# Side-chain substitutions in a minibinder against a Thalassospira thioesterase

The starting design is a 63-residue minibinder that lays its strand alongside a strand of the target, a thioesterase from Thalassospira, and rests its second helix against a neighbouring target helix.

Target sequence: MAVFTYQQKVLFQHCDPAGIVFYPRYFEMVNATVEEWFDAVIGCGFPTMHGPMQAAVPTAGLTIAFTAPSMLGDQLEFRLEPMRIGRSSLELEIAAFAGDEQRLKTTVTLVFTKKGAGKSVAWPDDLRAKIEKEINQVVENNA

Starting binder sequence: SEEAERAAEKAAREVTEQIVRAIKAGKPKRHKVILDFSKEPIDMPLFLEFLIEQLRAAMKAMQ

Predicted structure:
Amino acid sequence: MAVFTYQQKVLFQHCDPAGIVFYPRYFEMVNATVEEWFDAVIGCGFPTMHGPMQAAVPTAGLTIAFTAPSMLGDQLEFRLEPMRIGRSSLELEIAAFAGDEQRLKTTVTLVFTKKGAGKSVAWPDDLRAKIEKEINQVVENNA
Amino acid sequence: SEEAERAAEKAAREVTEQIVRAIKAGKPKRHKVILDFSKEPIDMPLFLEFLIEQLRAAMKAMQ
Repeated sequence: MAVFTYQQKVLFQHCDPAGIVFYPRYFEMVNATVEEWFDAVIGCGFPTMHGPMQAAVPTAGLTIAFTAPSMLGDQLEFRLEPMRIGRSSLELEIAAFAGDEQRLKTTVTLVFTKKGAGKSVAWPDDLRAKIEKEINQVVENNA
Repeated sequence: SEEAERAAEKAAREVTEQIVRAIKAGKPKRHKVILDFSKEPIDMPLFLEFLIEQLRAAMKAMQ
């Protein structure tokens, strides 16, 4: 029932001289959230995906809305929900919160690729089934 | 590949320009970035490497 979350404390390395998060650091945190979700929830982390599977999930689209700044020392909670899966694509929604305040919201579209294919390919059946289970859970939670 | 690197660099330049415009317009707290990589999906770490480099250079130039 719980939404997948990734915790990130805002460190000095994430900030500009004014102590406000430098925007590209948010993209890094979003990417880390996606990577950890594949590992912890789907059971197919990037070492397995990029190694034995010779596969990857490059980004086909991204929309990000920054709604309030984050500061040095903030505790950010990135919440990820898988929304839709196509033949080769996966749409994820991710929002970052400091307490109850939303700091950003993003939609990320990934495509499944295999080394040497030159284009996206269909999700393997076992990965598709695991992702669909999570999407169905999101639908039930939001119903 | 060289095509993937070129695409990532171009995308980073476009995002950098959007961010710089928002800052100059006094809207650093709220803005939206939309990226469409459907024709050539990108490697996010490579894109981020270019974005960090380009945005830092742009911010320094505005001082």

All structures and binding outcomes described here are computed predictions, and none comes from an experiment.

Binder His31, Val33 and Leu35 form backbone hydrogen bonds with target Phe66, Ile64 and Leu62, and the following loop continues the pairing along target Ala60 and Thr59. On the binder's second helix, Leu48, Leu51, Ile52 and Leu55 cover a largely nonpolar patch around target Phe22, Pro24 and Phe27. Each mutant is made from the running best, initially this design, and compared with it.

## 1. S38D

S38D leaves predicted affinity about the same. Binder residue 38 lies in the loop after the strand and hydrogen-bonds to target Ala60, backbone to backbone. Aspartate keeps this bond, which needs no particular side chain. Binder Ile34 also gains contact with target Thr63, but the starting design remains the running best.

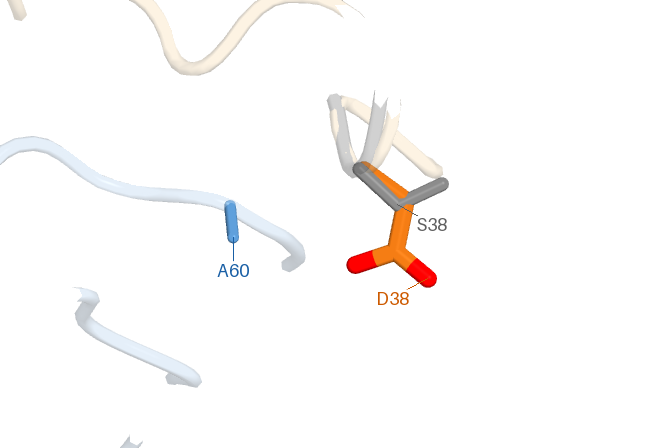
S38D beside target Ala60, with the old side chain in gray, the new one in orange and the target in blue. Throughout, dashed lines are the polar contacts of just the one model drawn; the text goes by what most predictions agree on, which may be fewer bonds.

## 2. K29R

K29R is predicted to be harmless but brings no gain. In the loop before the binder's strand, lysine rests against target Pro69, whereas arginine only grazes target Phe66, Thr67 and Ala68. The Pro69 contact therefore seems to contribute little. Arginine is not adopted.

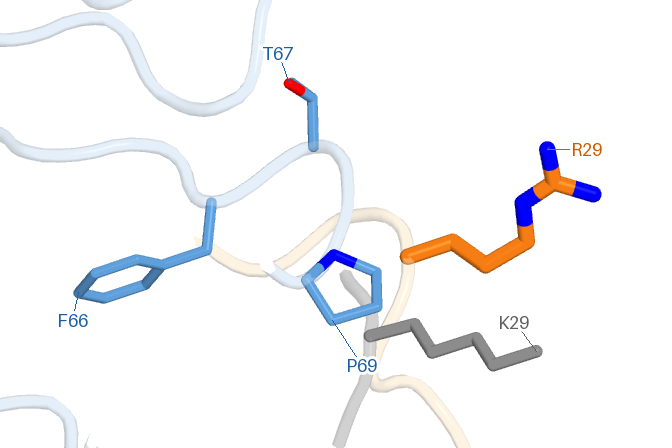
K29R with target Phe66, Thr67 and Pro69.

## 3. K29G

With K29G, predicted affinity increases. The binder loop gives up its contact with target Pro69, and its backbone instead hydrogen-bonds to target Tyr23 and the backbone of target Ala68. Binder His31 also gains a hydrogen bond to that tyrosine. Glycine allows backbone angles that are costly for lysine or arginine, which may let the loop settle closer. This mutant becomes the running best.

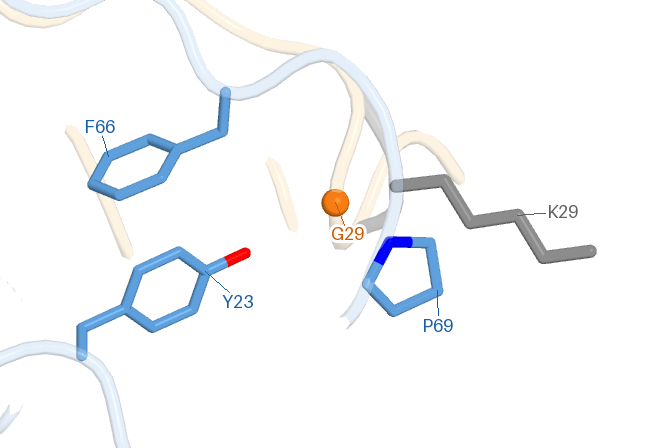
K29G with target Tyr23, Phe66 and Pro69.

## 4. L48R

L48R is predicted to weaken binding. Leucine on the binder's second helix lies against target Phe27 and Glu28. Arginine keeps the glutamate contact and reaches target Pro24, but leaves the aromatic ring. Losing nonpolar cover on that ring probably costs more than a nearby opposite charge returns. Although binder Ile34 gains contact with target Thr63, the mutant is dropped.

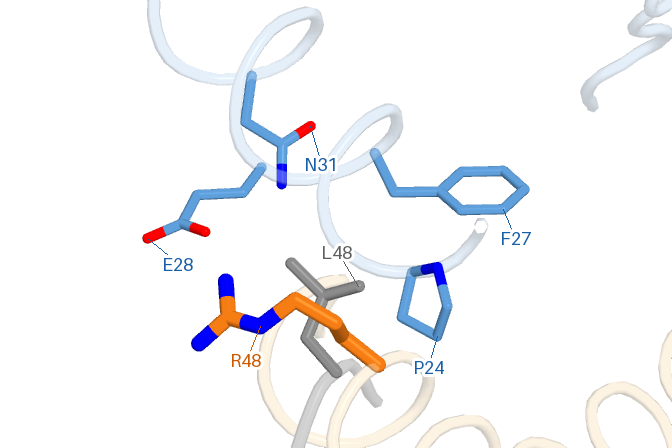
L48R among target Pro24, Phe27, Glu28 and Asn31.

## 5. F47Y

Predicted binding is weaker with F47Y. Either ring at this position on the second helix makes only marginal contact with target Phe27, while elsewhere binder His31 loses its hydrogen bond to target Tyr23. The added hydroxyl may be poorly accommodated in nonpolar surroundings, but the local contacts do not explain the result. Phenylalanine stays.

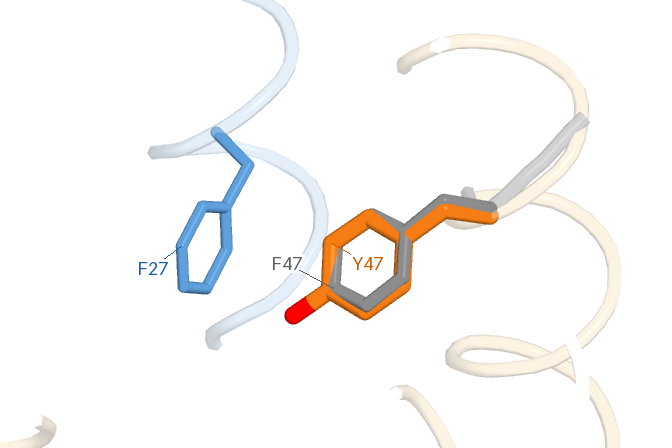
F47Y beside target Phe27.

## 6. F37A

F37A produces a large increase in predicted affinity. Phenylalanine in the loop after the binder's strand contacts target Thr59 and Ala60. Alanine keeps the contact and backbone hydrogen bond with Ala60, and binder Ile42 now lies against Thr59. The loop may seat better without the phenyl ring, although these modest changes do not fully account for so large an effect. The running best now carries K29G/F37A.

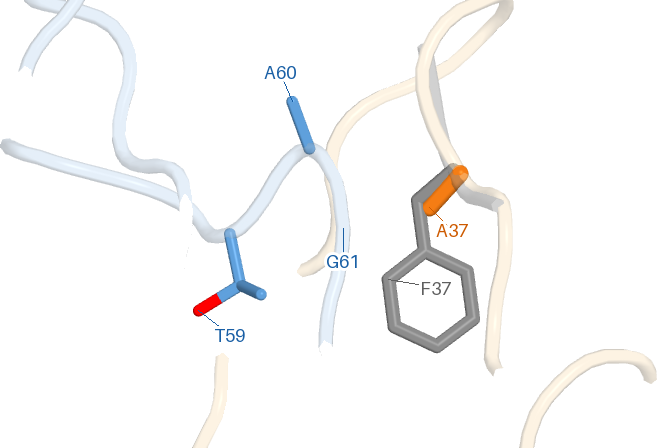
F37A with target Thr59, Ala60 and Gly61.

## 7. H31P

Predicted affinity is essentially unchanged by H31P, which is not retained. Proline in the binder's strand preserves contact with target Tyr23 and Phe66 and the backbone bond to the latter, presumably through its carbonyl. The histidine's hydrogen bond to Tyr23 disappears, as do backbone bonds from binder Gly29 to target Thr67 and Ala68. These bonds appear dispensable here.

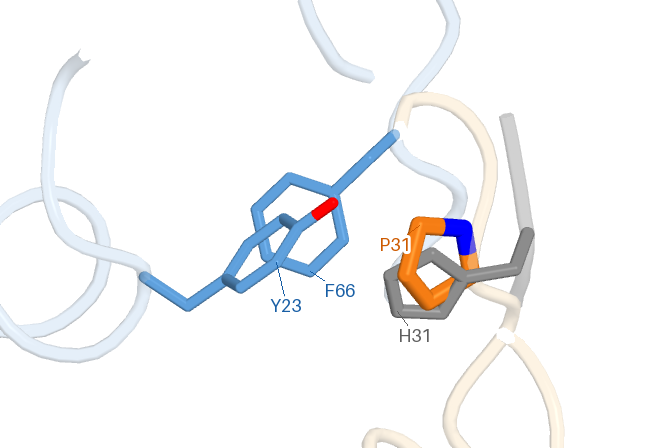
H31P with target Tyr23 and Phe66.

## 8. V33G

V33G is predicted to be very harmful and is discarded. This binder strand position keeps its backbone bond to target Ile64, but binder Gly29 loses its bonds to target Thr67 and Ala68, and binder His31 its bond to target Tyr23. Valine's branched side chain favors an extended backbone, so flexible glycine plausibly loosens the strand and the loop before it.

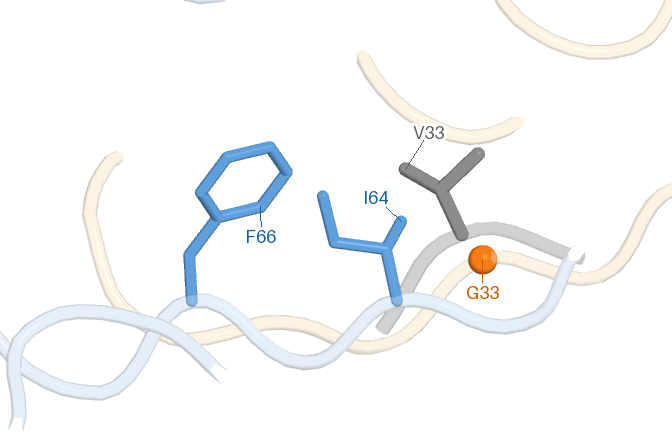
V33G alongside target Ile64 and Phe66.

## 9. I52M

I52M has little effect on predicted binding. Isoleucine on the binder's second helix contacts target Pro24, and the longer methionine also reaches target Phe22, Arg25 and Glu28. The cost of ordering a more flexible side chain may offset the wider contact. The running best keeps isoleucine.

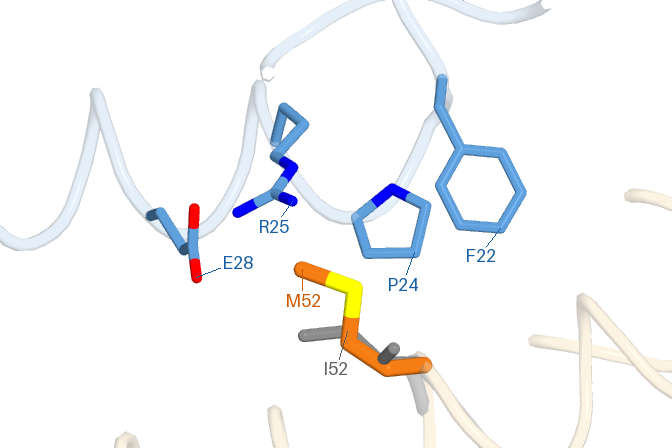
I52M among target Phe22, Pro24, Arg25 and Glu28.

## 10. L35P

Predicted affinity decreases sharply with L35P. Leucine in the binder's strand forms a backbone bond with target Leu62, whereas proline, which lacks an amide hydrogen, holds no stable contact with the target. The strand appears to slip: binder His31 now pairs with target Ile64, and binder Arg30 and Val33 meet target Ala65 and Phe27, respectively. Binder Gly29 also loses its bonds to target Tyr23, Thr67 and Ala68. Leucine is kept.

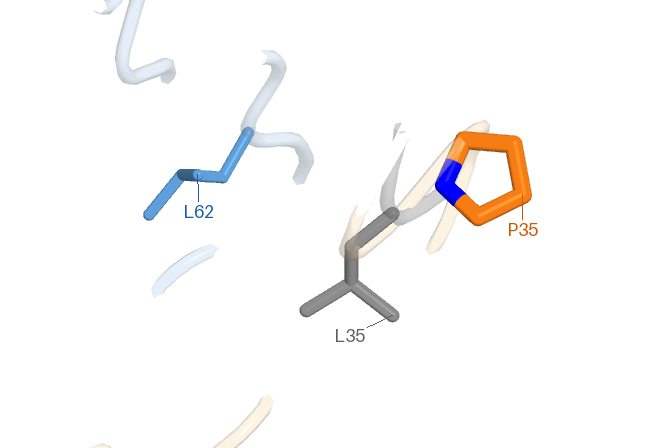
L35P beside target Leu62.

## 11. H31I

H31I is predicted to be neutral and is not carried forward. Isoleucine maintains the strand's contacts with target Tyr23 and Phe66 and its backbone pairing, but cannot form histidine's side-chain hydrogen bond. Binder Pro28 replaces Gly29 in bonding to the tyrosine, Gly29 loses its bond to target Thr67, and binder Leu55 loses its tyrosine contact. As with proline, covering the aromatic pair seems sufficient.

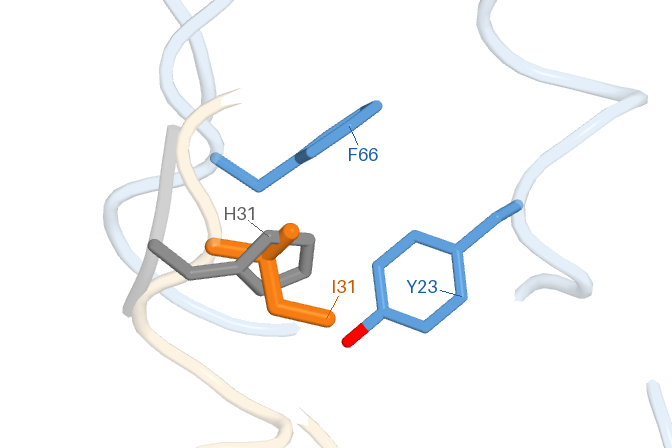
H31I with target Tyr23 and Phe66.

## 12. V33S

With V33S, predicted binding is weaker, so valine stays. The strand's backbone bond to target Ile64 persists, while binder His31 loses its hydrogen bond to target Tyr23. That loss is tolerated in the position 31 mutants and is unlikely to be the whole cause. More plausibly, serine lacks valine's nonpolar bulk and strand preference, a deficit that is greater still for glycine.

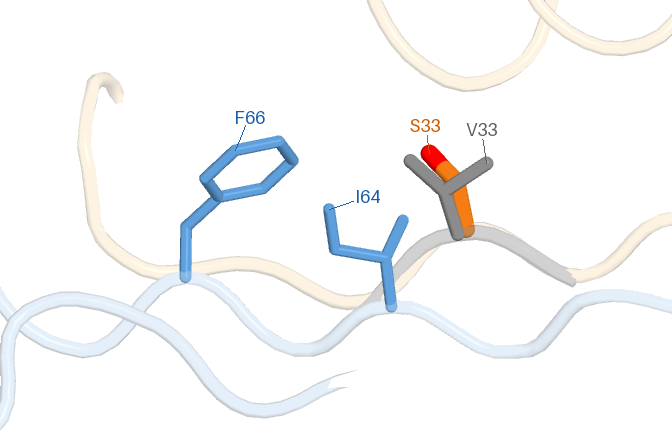
V33S alongside target Ile64 and Phe66.

## 13. A37H

Predicted affinity holds steady with A37H. Histidine keeps the binder loop's backbone bond to target Ala60 but loses alanine's close fit against that residue. Because this fairly large side chain is tolerated, size alone probably does not explain why phenylalanine fares poorly here, and shape or polarity may matter too. Alanine remains in the running best.

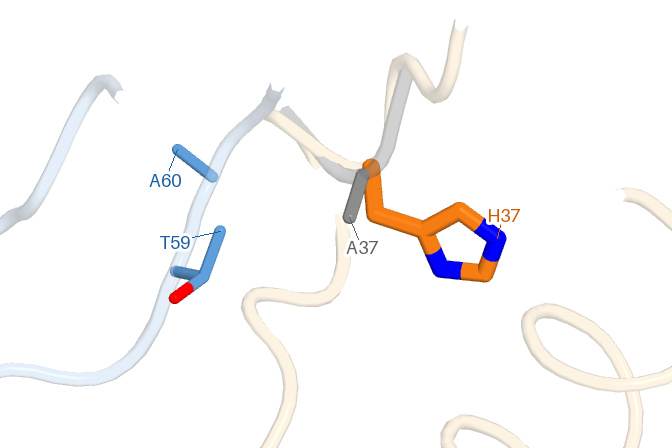
A37H with target Thr59 and Ala60.

## 14. I34S

I34S is predicted to be harmless. Isoleucine and serine at this binder strand position both only brush target Leu62 and Thr63. Side chains alternate between the faces of a strand, so residue 34 probably occupies a less demanding environment than residue 33, where serine lowers predicted affinity. The running best is unchanged.

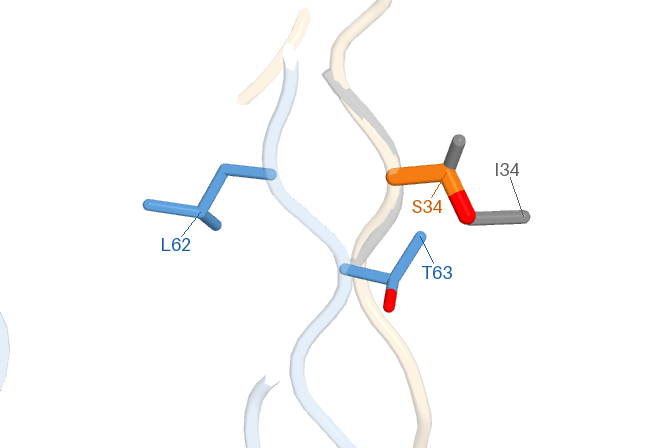
I34S next to target Leu62 and Thr63.

## 15. I34W

I34W makes no appreciable difference to predicted binding. Tryptophan lies more fully against target Thr63 than isoleucine does, and binder Val33 and Leu35 gain contact with target Phe66 and Leu62, respectively. With both a small polar residue and a large aromatic one tolerated, this side chain seems to matter little. Tryptophan is not adopted.

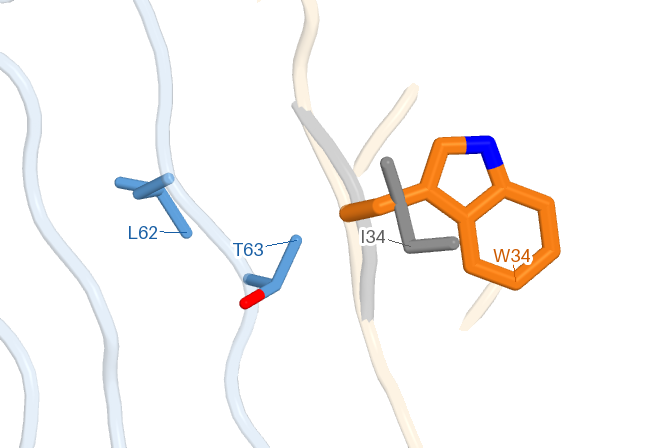
I34W next to target Leu62 and Thr63.

## 16. P41Q

The P41Q mutant roughly matches the running best in predicted affinity and does not replace it. Proline in the loop before the binder's second helix contacts target Pro58, Ala60 and Val111. Glutamine keeps these partners and adds target Thr59, suggesting that proline's rigid ring is not required to cover this surface.

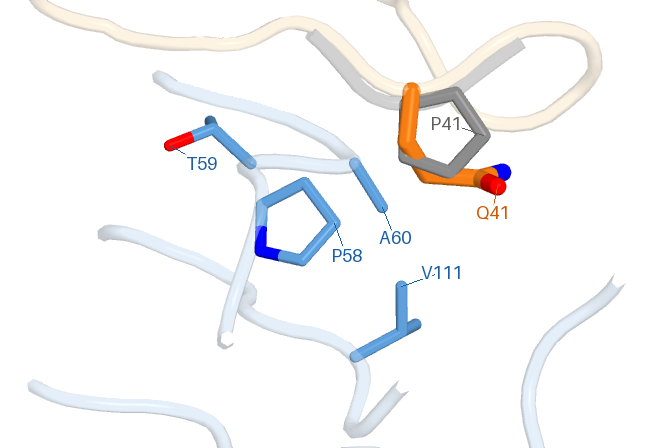
P41Q among target Pro58, Thr59, Ala60 and Val111.

## 17. L48I

L48I is predicted to strengthen binding. Both isomers sit on the binder's second helix against target Phe27 and Glu28, so the contact partners alone do not explain the gain. Isoleucine preserves the nonpolar character that arginine gives up, and its branching closer to the backbone may fit the aromatic ring better than leucine's. The substitution joins the running best.

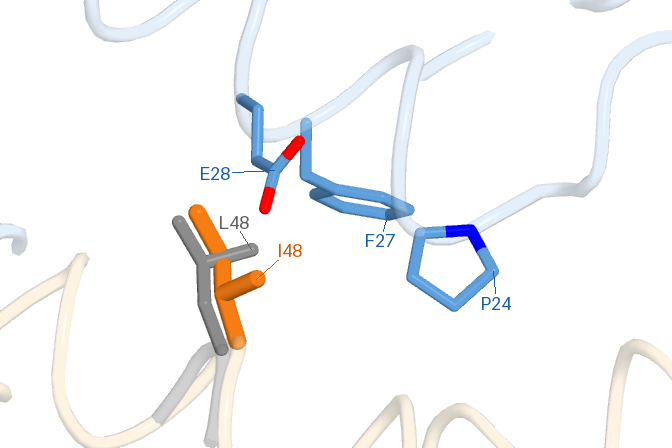
L48I with target Pro24, Phe27 and Glu28.

## 18. S38Y

Predicted binding stays about level with S38Y. Tyrosine retains the binder loop's backbone bond to target Ala60, lies across target Ala60, Gly61 and Thr109, and hydrogen-bonds to that threonine. Binder Val33 and Leu35 also gain contact with target Phe66 and Leu62. The similar outcomes for serine, aspartate and tyrosine suggest that the backbone does the work here. Serine is kept.

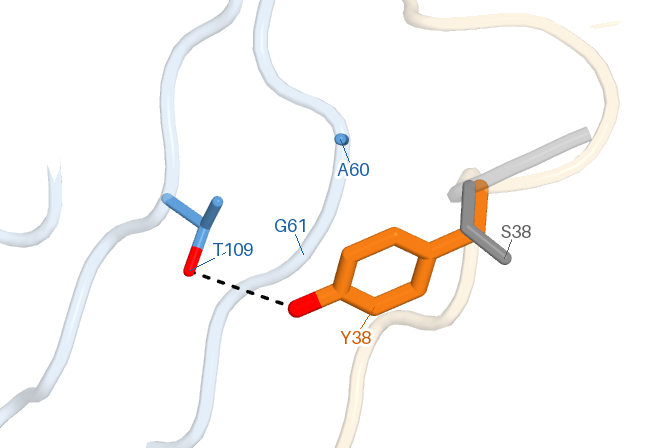
S38Y with target Ala60, Gly61 and Thr109.

## 19. P45D

P45D is predicted to be neither helpful nor harmful. Proline on the binder's second helix scarcely reaches target Asn31, whereas aspartate hydrogen-bonds to it. Meanwhile, binder Met44 trades its contact with that asparagine for one with target Phe27. The new bond may simply replace bonds to water, and the substitution is not retained.

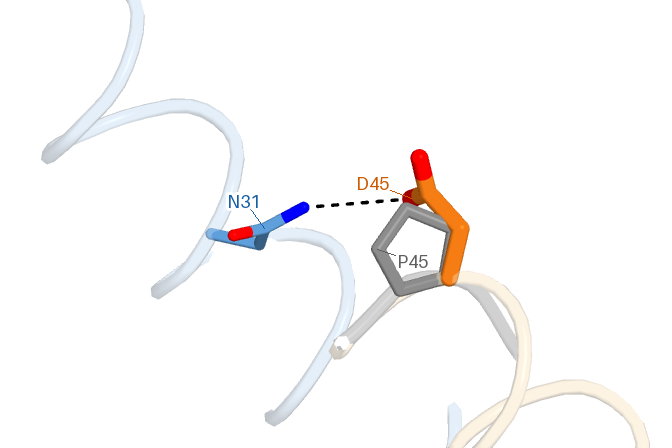
P45D beside target Asn31.

## The final design and what the target favors

The best design overall carries K29G/F37A/L48I. Its predicted binding is much stronger than that of the starting design, and its interface is modelled with confidence.

Final binder sequence: SEEAERAAEKAAREVTEQIVRAIKAGKPGRHKVILDASKEPIDMPLFIEFLIEQLRAAMKAMQ

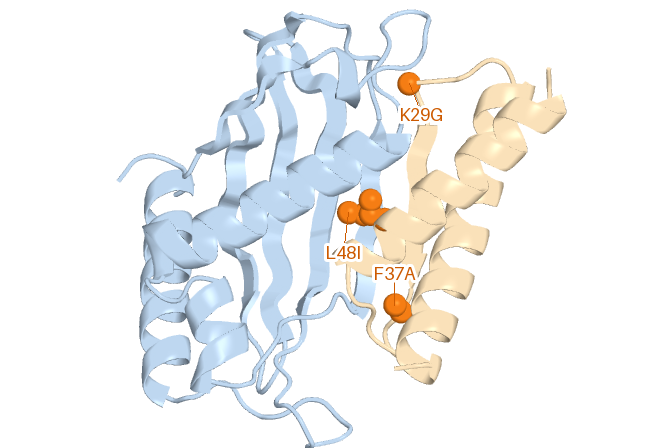
The whole final complex, with the target in pale blue, the binder in pale orange and side chains that differ from the start as orange spheres.

The predictions favor a binder whose backbone pairs with the target from Thr59 to Ala68, centred on binder positions 31, 33 and 35. Position 31 accepts varied side chains that cover target Tyr23 and Phe66, position 33 prefers nonpolar, strand-forming valine, and position 35 needs a residue that can keep the backbone pairing, as leucine does. In the flanking binder loops, glycine is favored at 29, and alanine or histidine at 37.

On the binder's second helix, nonpolar side chains at 47, 48, 51, 52 and 55 cover the patch around target Phe22, Pro24 and Phe27, with isoleucine the best of those tried at 48. The predictions argue against glycine or serine at binder position 33, proline at 35, phenylalanine at 37, tyrosine at 47 and arginine at 48. Extra contacts from binder positions 34, 38, 41, 45 and 52 bring no clear predicted gain, so a well-seated backbone and a close nonpolar fit appear to matter more than reaching additional target residues.